# Designing an antibody Fv against an XRE-family regulator

Arginine and lysine side chains surround an exposed tryptophan at this site, so a binder must cover a greasy patch while paying for the water it strips from nearby charges. The target is a Hyphomicrobiales transcriptional regulator with an XRE-family helix-turn-helix domain. Every structure and binding effect here is computed, not measured.

Target sequence: MKSLKDWREGKGWNTQRLAEELGLDERSGAGTVWRWETGRSRPDADVVAKIAEITGGAVTAHDMHLTRLAFLQVKSPSAGVAA

Starting Fv: VH: QVQLPESGPRLVKPSETLSLTCSVSGESMDSASVSWTWIRQHPGKGLEWIGNIFNDGDTDYSPSLKTRLTISIDTSKNQFYLRLNSATAADTAVYYCARRKLRGNYGGYDGFGMDVWGQGTTVTVSS VL: DIVMTQSPLSLPVTPGEPASISCRSSQSSLDSDANRYRDWYLQKPGQSPQLLIYLVSNRFSGVPDRFSGSGSGTYFTLKISRVEAEDVGVYYCMQSSQPPITFGQGTKVEIK

Folding the sequences together gives this model.
């Protein structure tokens, strides 16, 4: 299992570079990548497929799902889960 | 060129709601790369982060203020807002809004810097 | 919460001489790359804070090269190679590696 952030940093890319490889707009694309990598937002299925393609399968749909779930648990933990 | 004037009442009575507006000029608020931020500074003290909001309404709140705090955004008006309920004298401070913007670096790392600040507005909570 | 501790809290300087401010965080992030989320801000007398350094060592646009940042782990330093009169004010370090965002207490730099 490998997070998109870890894969991107392993390439020596900042978020703007990955945004360019994904065809995102120059003004907001780096921020969009950052939000996906932190789990603050979830990429749509076509973007998930493109991420898997660009990473050679190292970052799967399941990896992106786990990133989103981890953020949701930290941001809004259920009663009794540490903030 | 980008400016972030704060506005709102300068005097708030205890138990009432402290409400401030940050008006953003020189830039639209539609970028996912920006976290619109509230900071305060108590008299003679240092800086305290209150919270922030992103272009889609996602927020982060200081745990110490969270139960009384609401930050909201209206991108059509190019404004974001602070509401702090149940004000006490401990809320007396200079309140700043700031733009916290994602910045790249070589070597694959990104950081957020608070690169534009408003001029600050003093709010006094007093009977 | 990560407590950021600055030293010294007061720093009288003579123009033309170097100055150094340290900042220590109360804990290291479990993720080692998160420790680099460290900024330095200057609040000149009567002004709002302004960004000097982000990501430990990157100068913000327009910041003179006499300002430099360094550090790793829990210990970070801001250096001014030759202090000028316009550098007076209060310097704050800041961490954003984990919420809540926290600032150091401030270091007041003034001409002696």
């Amino acid at each position: 299992m490998k997070s998109l952030k870890d894969w991107r940093e392993g390439k020596g890319w900042n978020t703007q570079r990955l945004a360019e490889e994904l065809g995102l707009d120059e003004r907001s694309g780096a921020g969009t990548v950052w939000r996906w990598e932190t789990g603050r937002s979830r990429p749509d299925a076509d973007v998930v497929a493109k991420i898997a393609e660009i990473t050679g399968g190292a970052v799967t749909a399941h990896d992106m799902h786990l990133t989103r779930l981890a953020f949701l648990q930290v941001k809004s933990p259920s009663a009794g889960v540490a903030a | 060129q980008v400016q972030l004037p704060e506005s709102g009442p300068r005097l708030v009575k205890p138990s009432e709601t402290l409400s401030l507006t940050c008006s953003v000029s020189g830039e639209s608020m539609d970028s996912a790369s920006v976290s619109w931020t509230w900071i305060r500074q108590h008299p003679g003290k240092g800086l305290e982060w209150i919270g922030n909001i992103f272009n889609d309404g996602d927020t982060d709140y200081s745990p110490s203020l969270k139960t009384r705090l609401t930050i909201s955004i209206d991108t059509s008006k190019n404004q974001f807002y602070l509401r702090l309920n149940s004000a006490t004298a401990a809320d007396t401070a200079v309140y700043y809004c700031a733009r916290r913007k994602l910045r790249g670096n070589y070597g694959g790392y990104d950081g957020f810097g608070m690169d534009v600040w408003g001029q600050g507005t003093t709010v006094t909570v007093s009977s | 919460d990560i407590v950021m501790t600055q030293s010294p809290l007061s720093l009288p300087v003579t123009p033309g001489e170097p100055a150094s401010i340290s900042c220590r965080s109360s804990q290291s992030s479990l993720d080692s790359d998160a420790n680099r989320y460290r900024d330095w801000y200057l609040q000149k007398p009567g002004q709002s804070p302004q960004l000097l350094i982000y990501l430990v060592s990157n100068r913000f646009s327009g910041v003179p090269d006499r300002f430099s940042g360094s550090g790793s782990g829990t210990y970070f330093t801001l250096k001014i190679s030759r202090v000028e009169a316009e550098d007076v004010g209060v310097y704050y370090c800041m961490q954003s590696s984990q919420p809540p965002i926290t600032f150091g207490q401030g270091t007041k730099v003034e001409i002696k």

Binder residues are marked HC (heavy chain) or LC (light chain), and unmarked residues are the target's. Numbering is sequential along each chain.

## The light-chain edge and the Arg27 loop

Problem: The first trial makes HC R100K with LC D33N/P99F. HC Arg100 and LC Pro99 lack stable contacts, while LC Asp33 lies near the like-charged Glu9. Which is predicted to bind more strongly, variant or start?

Solution: The variant appears stronger and becomes the current lead. LC Asn33 only grazes Glu9, and LC Phe99 rests against Ala82. Reduced repulsion and added packing may both help.

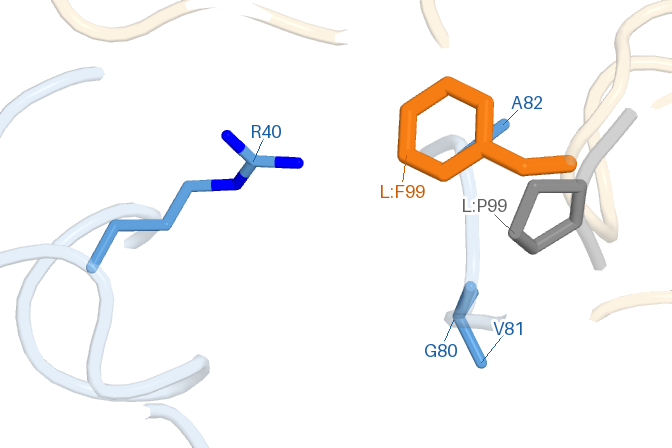
LC P99F by Arg40, Gly80, Val81 and Ala82, with the old side chain gray, the new orange and target residues blue. Dashes in these pictures mark polar contacts in a single prediction; only those that persist from model to model count as bonds in the text.

Problem: HC Glu27 pairs with Arg27, HC Ser33 hydrogen-bonds to Gly31's backbone, HC Gly104 grazes Asn14, and LC Phe99 meets Ala82. What does HC E27G/S33T/G104V with LC F99Y do to the complex?

Solution: It greatly weakens predicted binding. No reliable structure emerges, so the lost salt bridge is only a suspect.

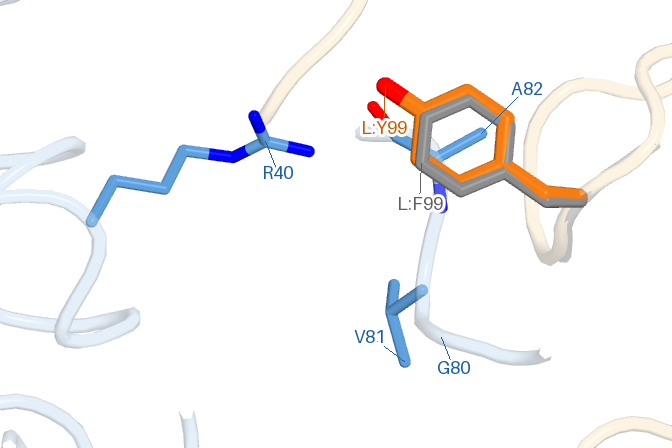
LC F99Y overlaid on the earlier pose, by Arg40, Gly80, Val81 and Ala82.

Problem: HC Val34 in CDR-H1 has no lasting contact, and HC Gly104 in CDR-H3 just reaches Asn14. Does binding rise after HC V34E/G104H?

Solution: Yes, predicted binding rises, and both substitutions carry forward. HC Glu34 forms a salt bridge with Arg27, which HC Ser31 now also leans on, and HC His104 lies against Asn14 and Gln16. Charge pairing and fuller packing are both plausible causes.

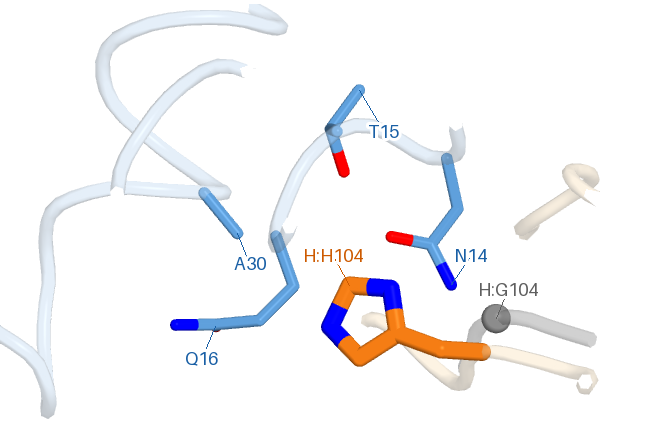
HC G104H beside Asn14, Thr15, Gln16 and Ala30.

## Charge pairs across the site

Problem: HC Asp58 in CDR-H2 pairs with Arg35 and Arg40, HC Gly107 skims Gly12, and LC Ile101 skims Ala82. Would HC D58Y/G107N with LC I101W tend to improve or spoil binding?

Solution: It is predicted to spoil it badly. The geometry is uncertain, but tyrosine cannot offset arginine's charge as aspartate does, which may contribute.

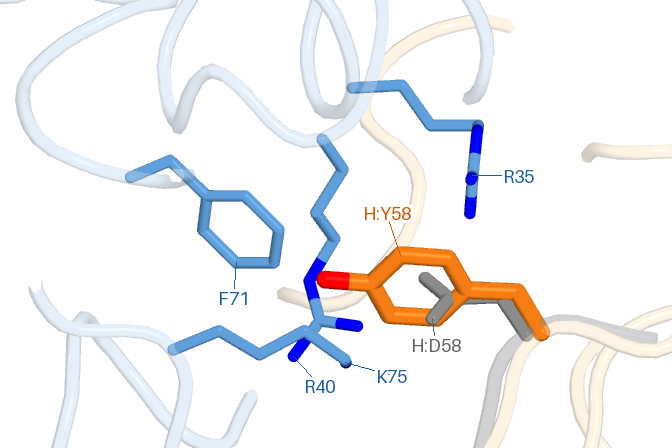
HC D58Y overlaid on the earlier pose, among Arg35, Arg40, Phe71 and Lys75.

Problem: In CDR-L1, LC Asp31 brushes Lys5, and LC Arg36 pairs with Glu9 despite sitting near Lys5. HC Gly111 has no stable partner. Following HC G111L with LC D31Y/R36Y, how does the binder compare with the current lead?

Solution: It is predicted to bind far worse. No new residue engages the target, and CDR-H3 loses packing against Asn14 and Glu9 and a hydrogen bond to Thr15's backbone. This loosening and the missing salt bridge probably outweigh HC Phe54's added contact with Arg35.

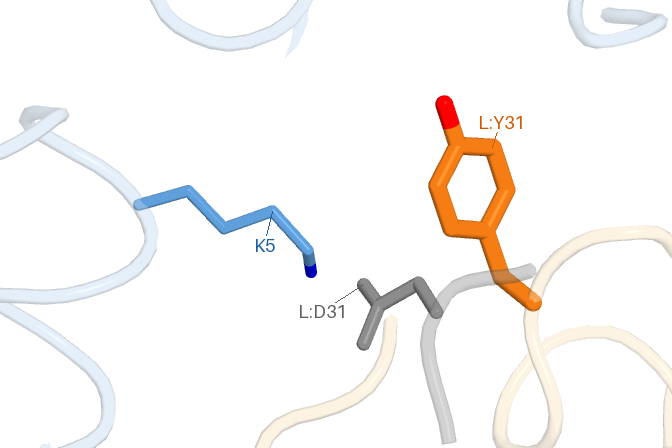
LC D31Y near Lys5.

Problem: HC Leu102 rests on Ala30. HC Asp110 pairs with Arg8, lies against Asn14 and Thr15, and hydrogen-bonds to Thr15's side chain and backbone. Which binds more strongly, HC L102R/D110I or the current lead?

Solution: The current lead, by a wide predicted margin. The variant cannot be placed reliably. Isoleucine presumably forfeits the polar network, while arginine brings positive charge to an already basic site.

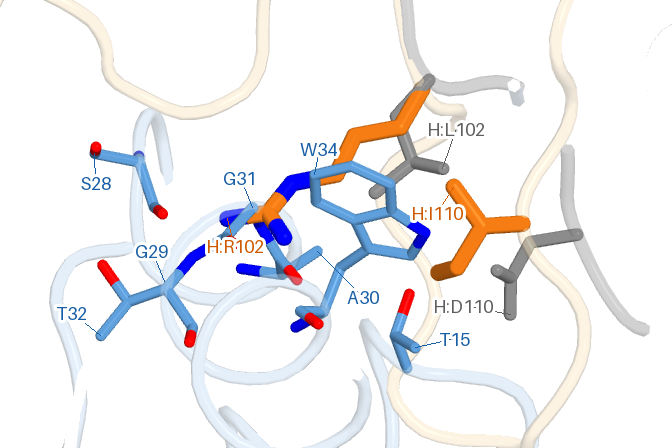
HC L102R/D110I overlaid on the earlier pose, near Thr15, Ala30, Gly31 and Trp34.

## The target's tail and the CDR-H1 edge

Problem: HC Tyr61 grazes Pro77, and LC Phe99 now lies against Pro77, Ser78 and Ala82. What does HC Y61F with LC F99G do to the strength of the complex?

Solution: Nothing notable is predicted, and the current lead stays. Neither new residue holds a contact, suggesting that this packing against the tail contributes little.

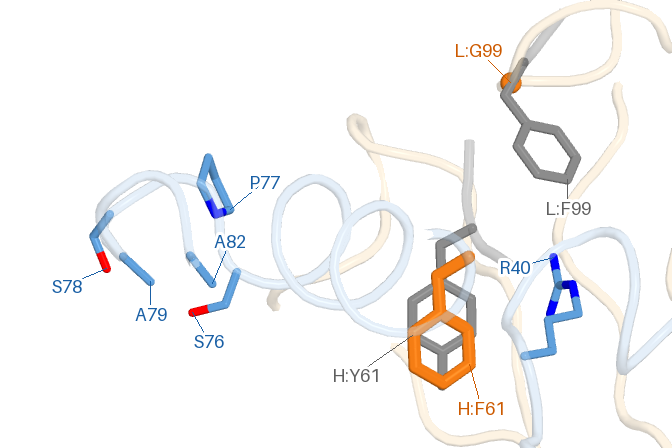
LC F99G and HC Y61F near Arg40, Pro77, Ser78 and Ala82.

Problem: HC Asp30 pairs with Arg27, HC Ser33 bonds to Gly31's backbone, and LC Tyr37 hydrogen-bonds to Lys5 and touches Ala83. Does binding rise after HC D30N/S33T with LC Y37R?

Solution: No, predicted binding falls steeply, leaving no trustworthy structure. Removing an acid near Arg27 and adding a base near Lys5 could both worsen the charge match.

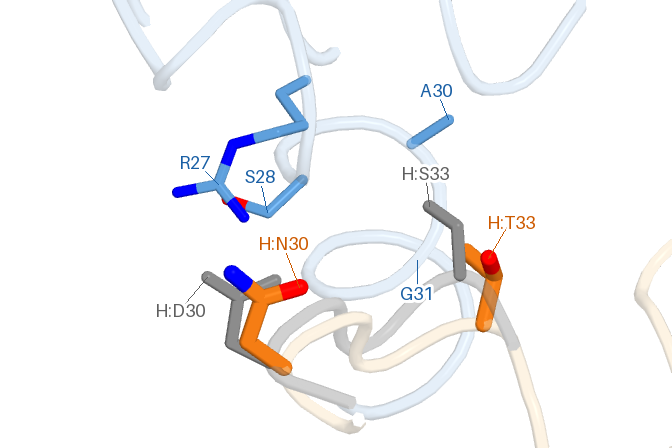
HC D30N/S33T by Arg27, Ser28, Ala30 and Gly31.

Problem: HC Ser31 leans on Arg27 and hydrogen-bonds to its backbone, while LC Ile101 skims Ala82. Would you expect HC S31H with LC I101V to improve or spoil binding?

Solution: It tends to spoil modelled binding. HC His31 hydrogen-bonds to Arg27 and Ser28, LC Val101 has no stable contact, and LC Asp31 pairs with Lys5. However, HC Asp30 loses its salt bridge to Arg27, which may cost more than these gains return.

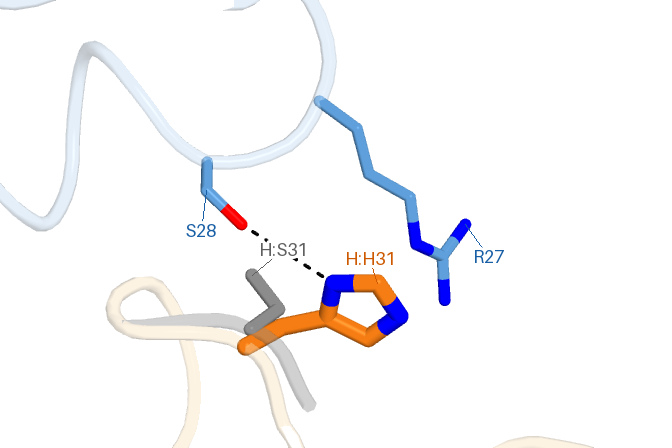
HC S31H beside Arg27 and Ser28.

## The Trp34 patch and its surroundings

Problem: HC Phe54 covers Trp34 and Arg40, LC Gln98 brushes Ala82, and HC Asn55 and LC Pro100 lack lasting contacts. Following HC F54W/N55Y with LC Q98L/P100Q, how does the binder compare with the current lead?

Solution: It is predicted to bind better and becomes the current lead. HC Trp54 spans Trp34, Arg35 and Arg40, while LC Leu98 meets Thr38 and bonds to Arg40 through its own backbone. HC Tyr55 only grazes Arg35, and LC Gln100 stays unengaged. Elsewhere, HC Ala32 reaches Thr32 and LC Phe99 reaches Val74. Broader packing probably offsets HC Asp58's lost bridge to Arg35.

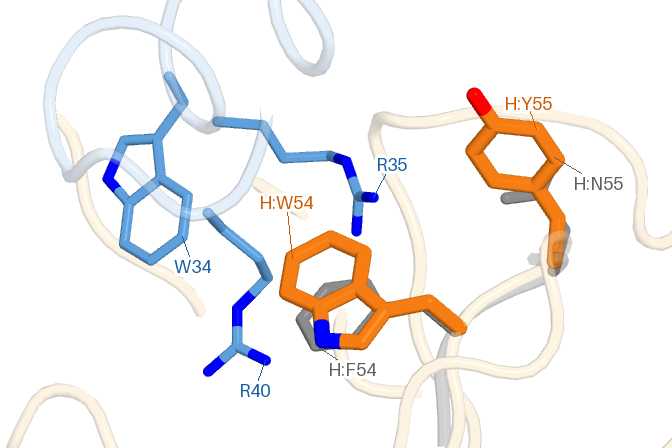
HC F54W/N55Y by Trp34, Arg35 and Arg40.

Problem: HC Asp56 pairs with Arg35, and HC His104 rests against Asn14. Which binds more strongly, HC D56Y/H104L or the current lead?

Solution: The current lead is predicted to be far stronger. The variant's placement is uncertain, but it gives up a charge partner for Arg35, and leucine may suit polar Asn14 poorly.

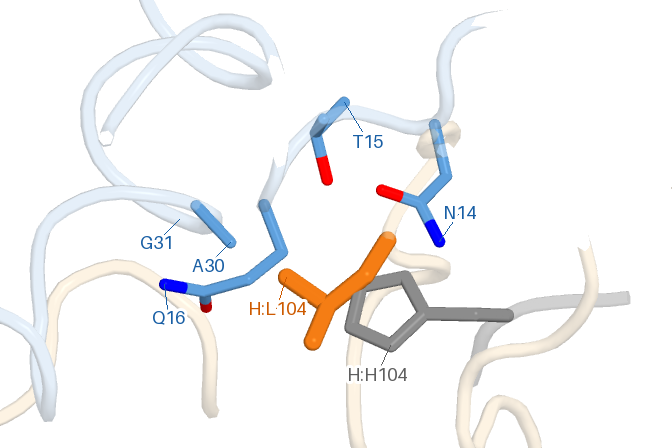
HC H104L overlaid on the earlier pose, near Asn14, Thr15 and Gln16.

Problem: HC Ala32 fits against Gly31 and Thr32, its backbone bonding to Ser28. HC Asp56 pairs with Arg35, and HC Gly108's backbone bonds to Arg8. What does HC A32L/D56W/G108K do to the complex?

Solution: It sharply weakens computed binding, with no dependable structure. Crowding at small residues, a lost acid and a lysine near Arg8 are all possible causes.

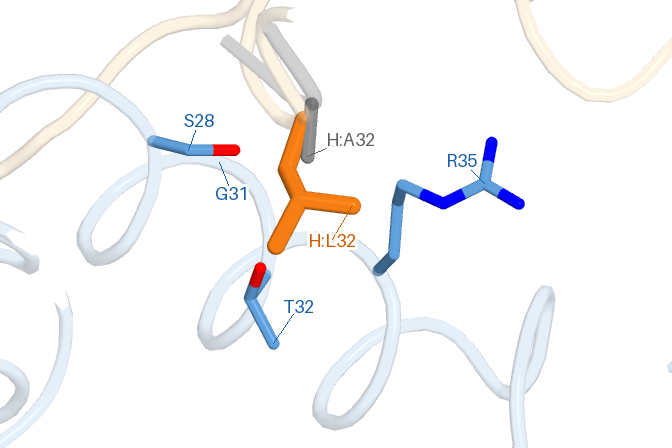
HC A32L overlaid on the earlier pose, by Ser28, Gly31, Thr32 and Arg35.

Problem: HC Asp56 and HC Asp110 pair with Arg35 and Arg8, respectively, and the backbones of HC Thr59 and HC Gly108 bond to Lys75 and Arg8. Does binding rise after HC D56T/T59D/G108M/D110E?

Solution: No, predicted binding drops heavily, and the new contacts are unresolved. Net charge is unchanged, suggesting that acid placement or loop shape matters too.

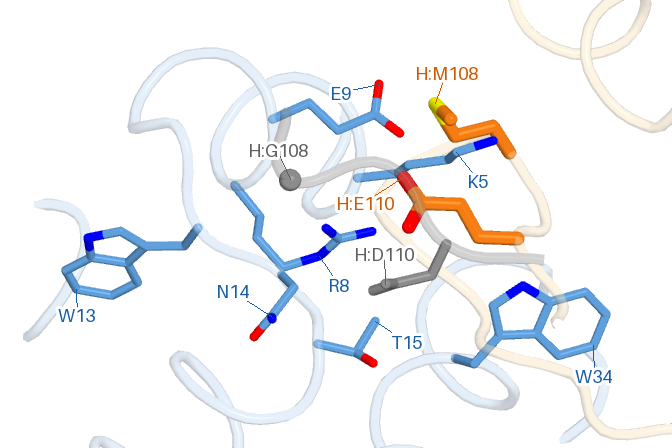
HC G108M/D110E overlaid on the earlier pose, near Arg8, Glu9, Asn14 and Thr15.

Problem: HC Ala32 contacts Ser28, Gly31 and Thr32, while LC Tyr37 hydrogen-bonds to Lys5. Would HC A32S with LC Y37M tend to improve or spoil binding?

Solution: It seems to do neither in the prediction, so the current lead stays. HC Ser32 adds hydrogen bonds to Thr32, LC Met37 lets go of Lys5, and other residues gain contacts with Ser28, Lys5 and Phe71. Gains and losses may cancel.

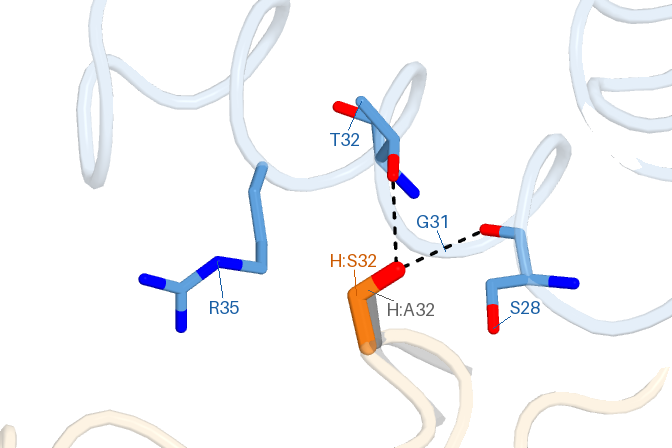
HC A32S beside Ser28, Gly31, Thr32 and Arg35.

Problem: HC Ser33 bonds to Gly31's backbone, and HC Asp58 now pairs with Arg40 and Lys75. Following HC S33T/D58S, how does the binder compare with the current lead?

Solution: It is predicted to bind much worse. HC Thr33 trades the hydrogen bond for packing against Ser28, and HC Ser58 merely brushes Arg35. HC Tyr55 settles on Arg35, while HC Ala32 leaves Thr32. The lost salt bridges are a likely cause, but every variant containing HC S33T fares poorly, so either substitution could be responsible.

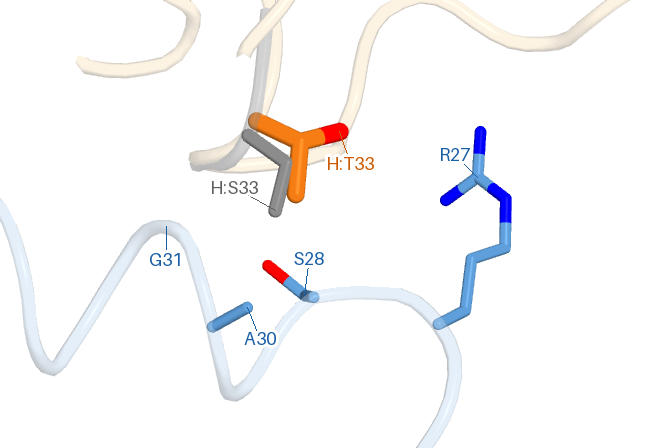
HC S33T by Arg27, Ser28, Ala30 and Gly31.

## The whole interface

The best design carries HC V34E/F54W/N55Y/R100K/G104H and LC D33N/Q98L/P99F/P100Q. Its interface is confidently modelled, and its predicted binding far exceeds the start's.

Final Fv: VH: QVQLPESGPRLVKPSETLSLTCSVSGESMDSASESWTWIRQHPGKGLEWIGNIWYDGDTDYSPSLKTRLTISIDTSKNQFYLRLNSATAADTAVYYCARKKLRHNYGGYDGFGMDVWGQGTTVTVSS VL: DIVMTQSPLSLPVTPGEPASISCRSSQSSLDSNANRYRDWYLQKPGQSPQLLIYLVSNRFSGVPDRFSGSGSGTYFTLKISRVEAEDVGVYYCMQSSLFQITFGQGTKVEIK

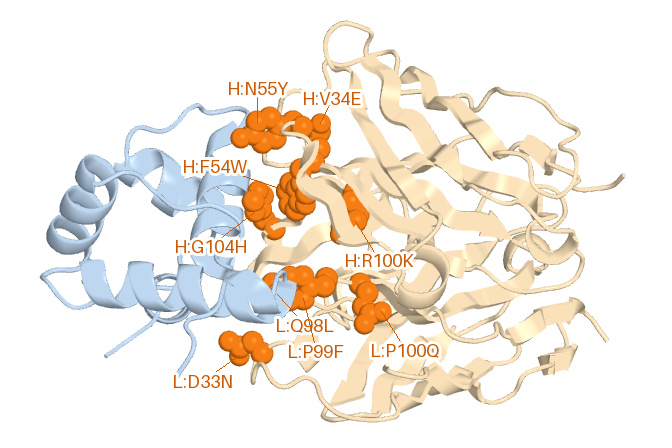
The final complex, with the target pale blue, the binder pale orange and side chains that differ from the start as orange spheres.

The predictions favor well-placed acids: HC Asp30 at Arg27, HC Asp56 at Arg35, HC Asp58 and HC Asp60 at Arg40 and Lys75, and HC Asp110 at Arg8 and Thr15. HC Glu34's bridge to Arg27 is absent from the final model, so its role is less certain.

They also favor aromatic or aliphatic cover for Trp34 from HC Trp54, HC Leu102 and HC Phe112, with LC Leu98 against Thr38 and LC Phe99 against Phe71, Val74 and Lys75. Polar HC His104 meets Asn14, and LC Arg36 pairs with Glu9. Small residues at HC positions 31 to 33 and 108 suit close hydrogen bonding involving the backbone.

Since substitutions come in groups, individual roles remain inferences. Still, the predictions argue against removing or shifting the paired acids, crowding the small residues, or adding positive charge beside the target's arginines and lysines.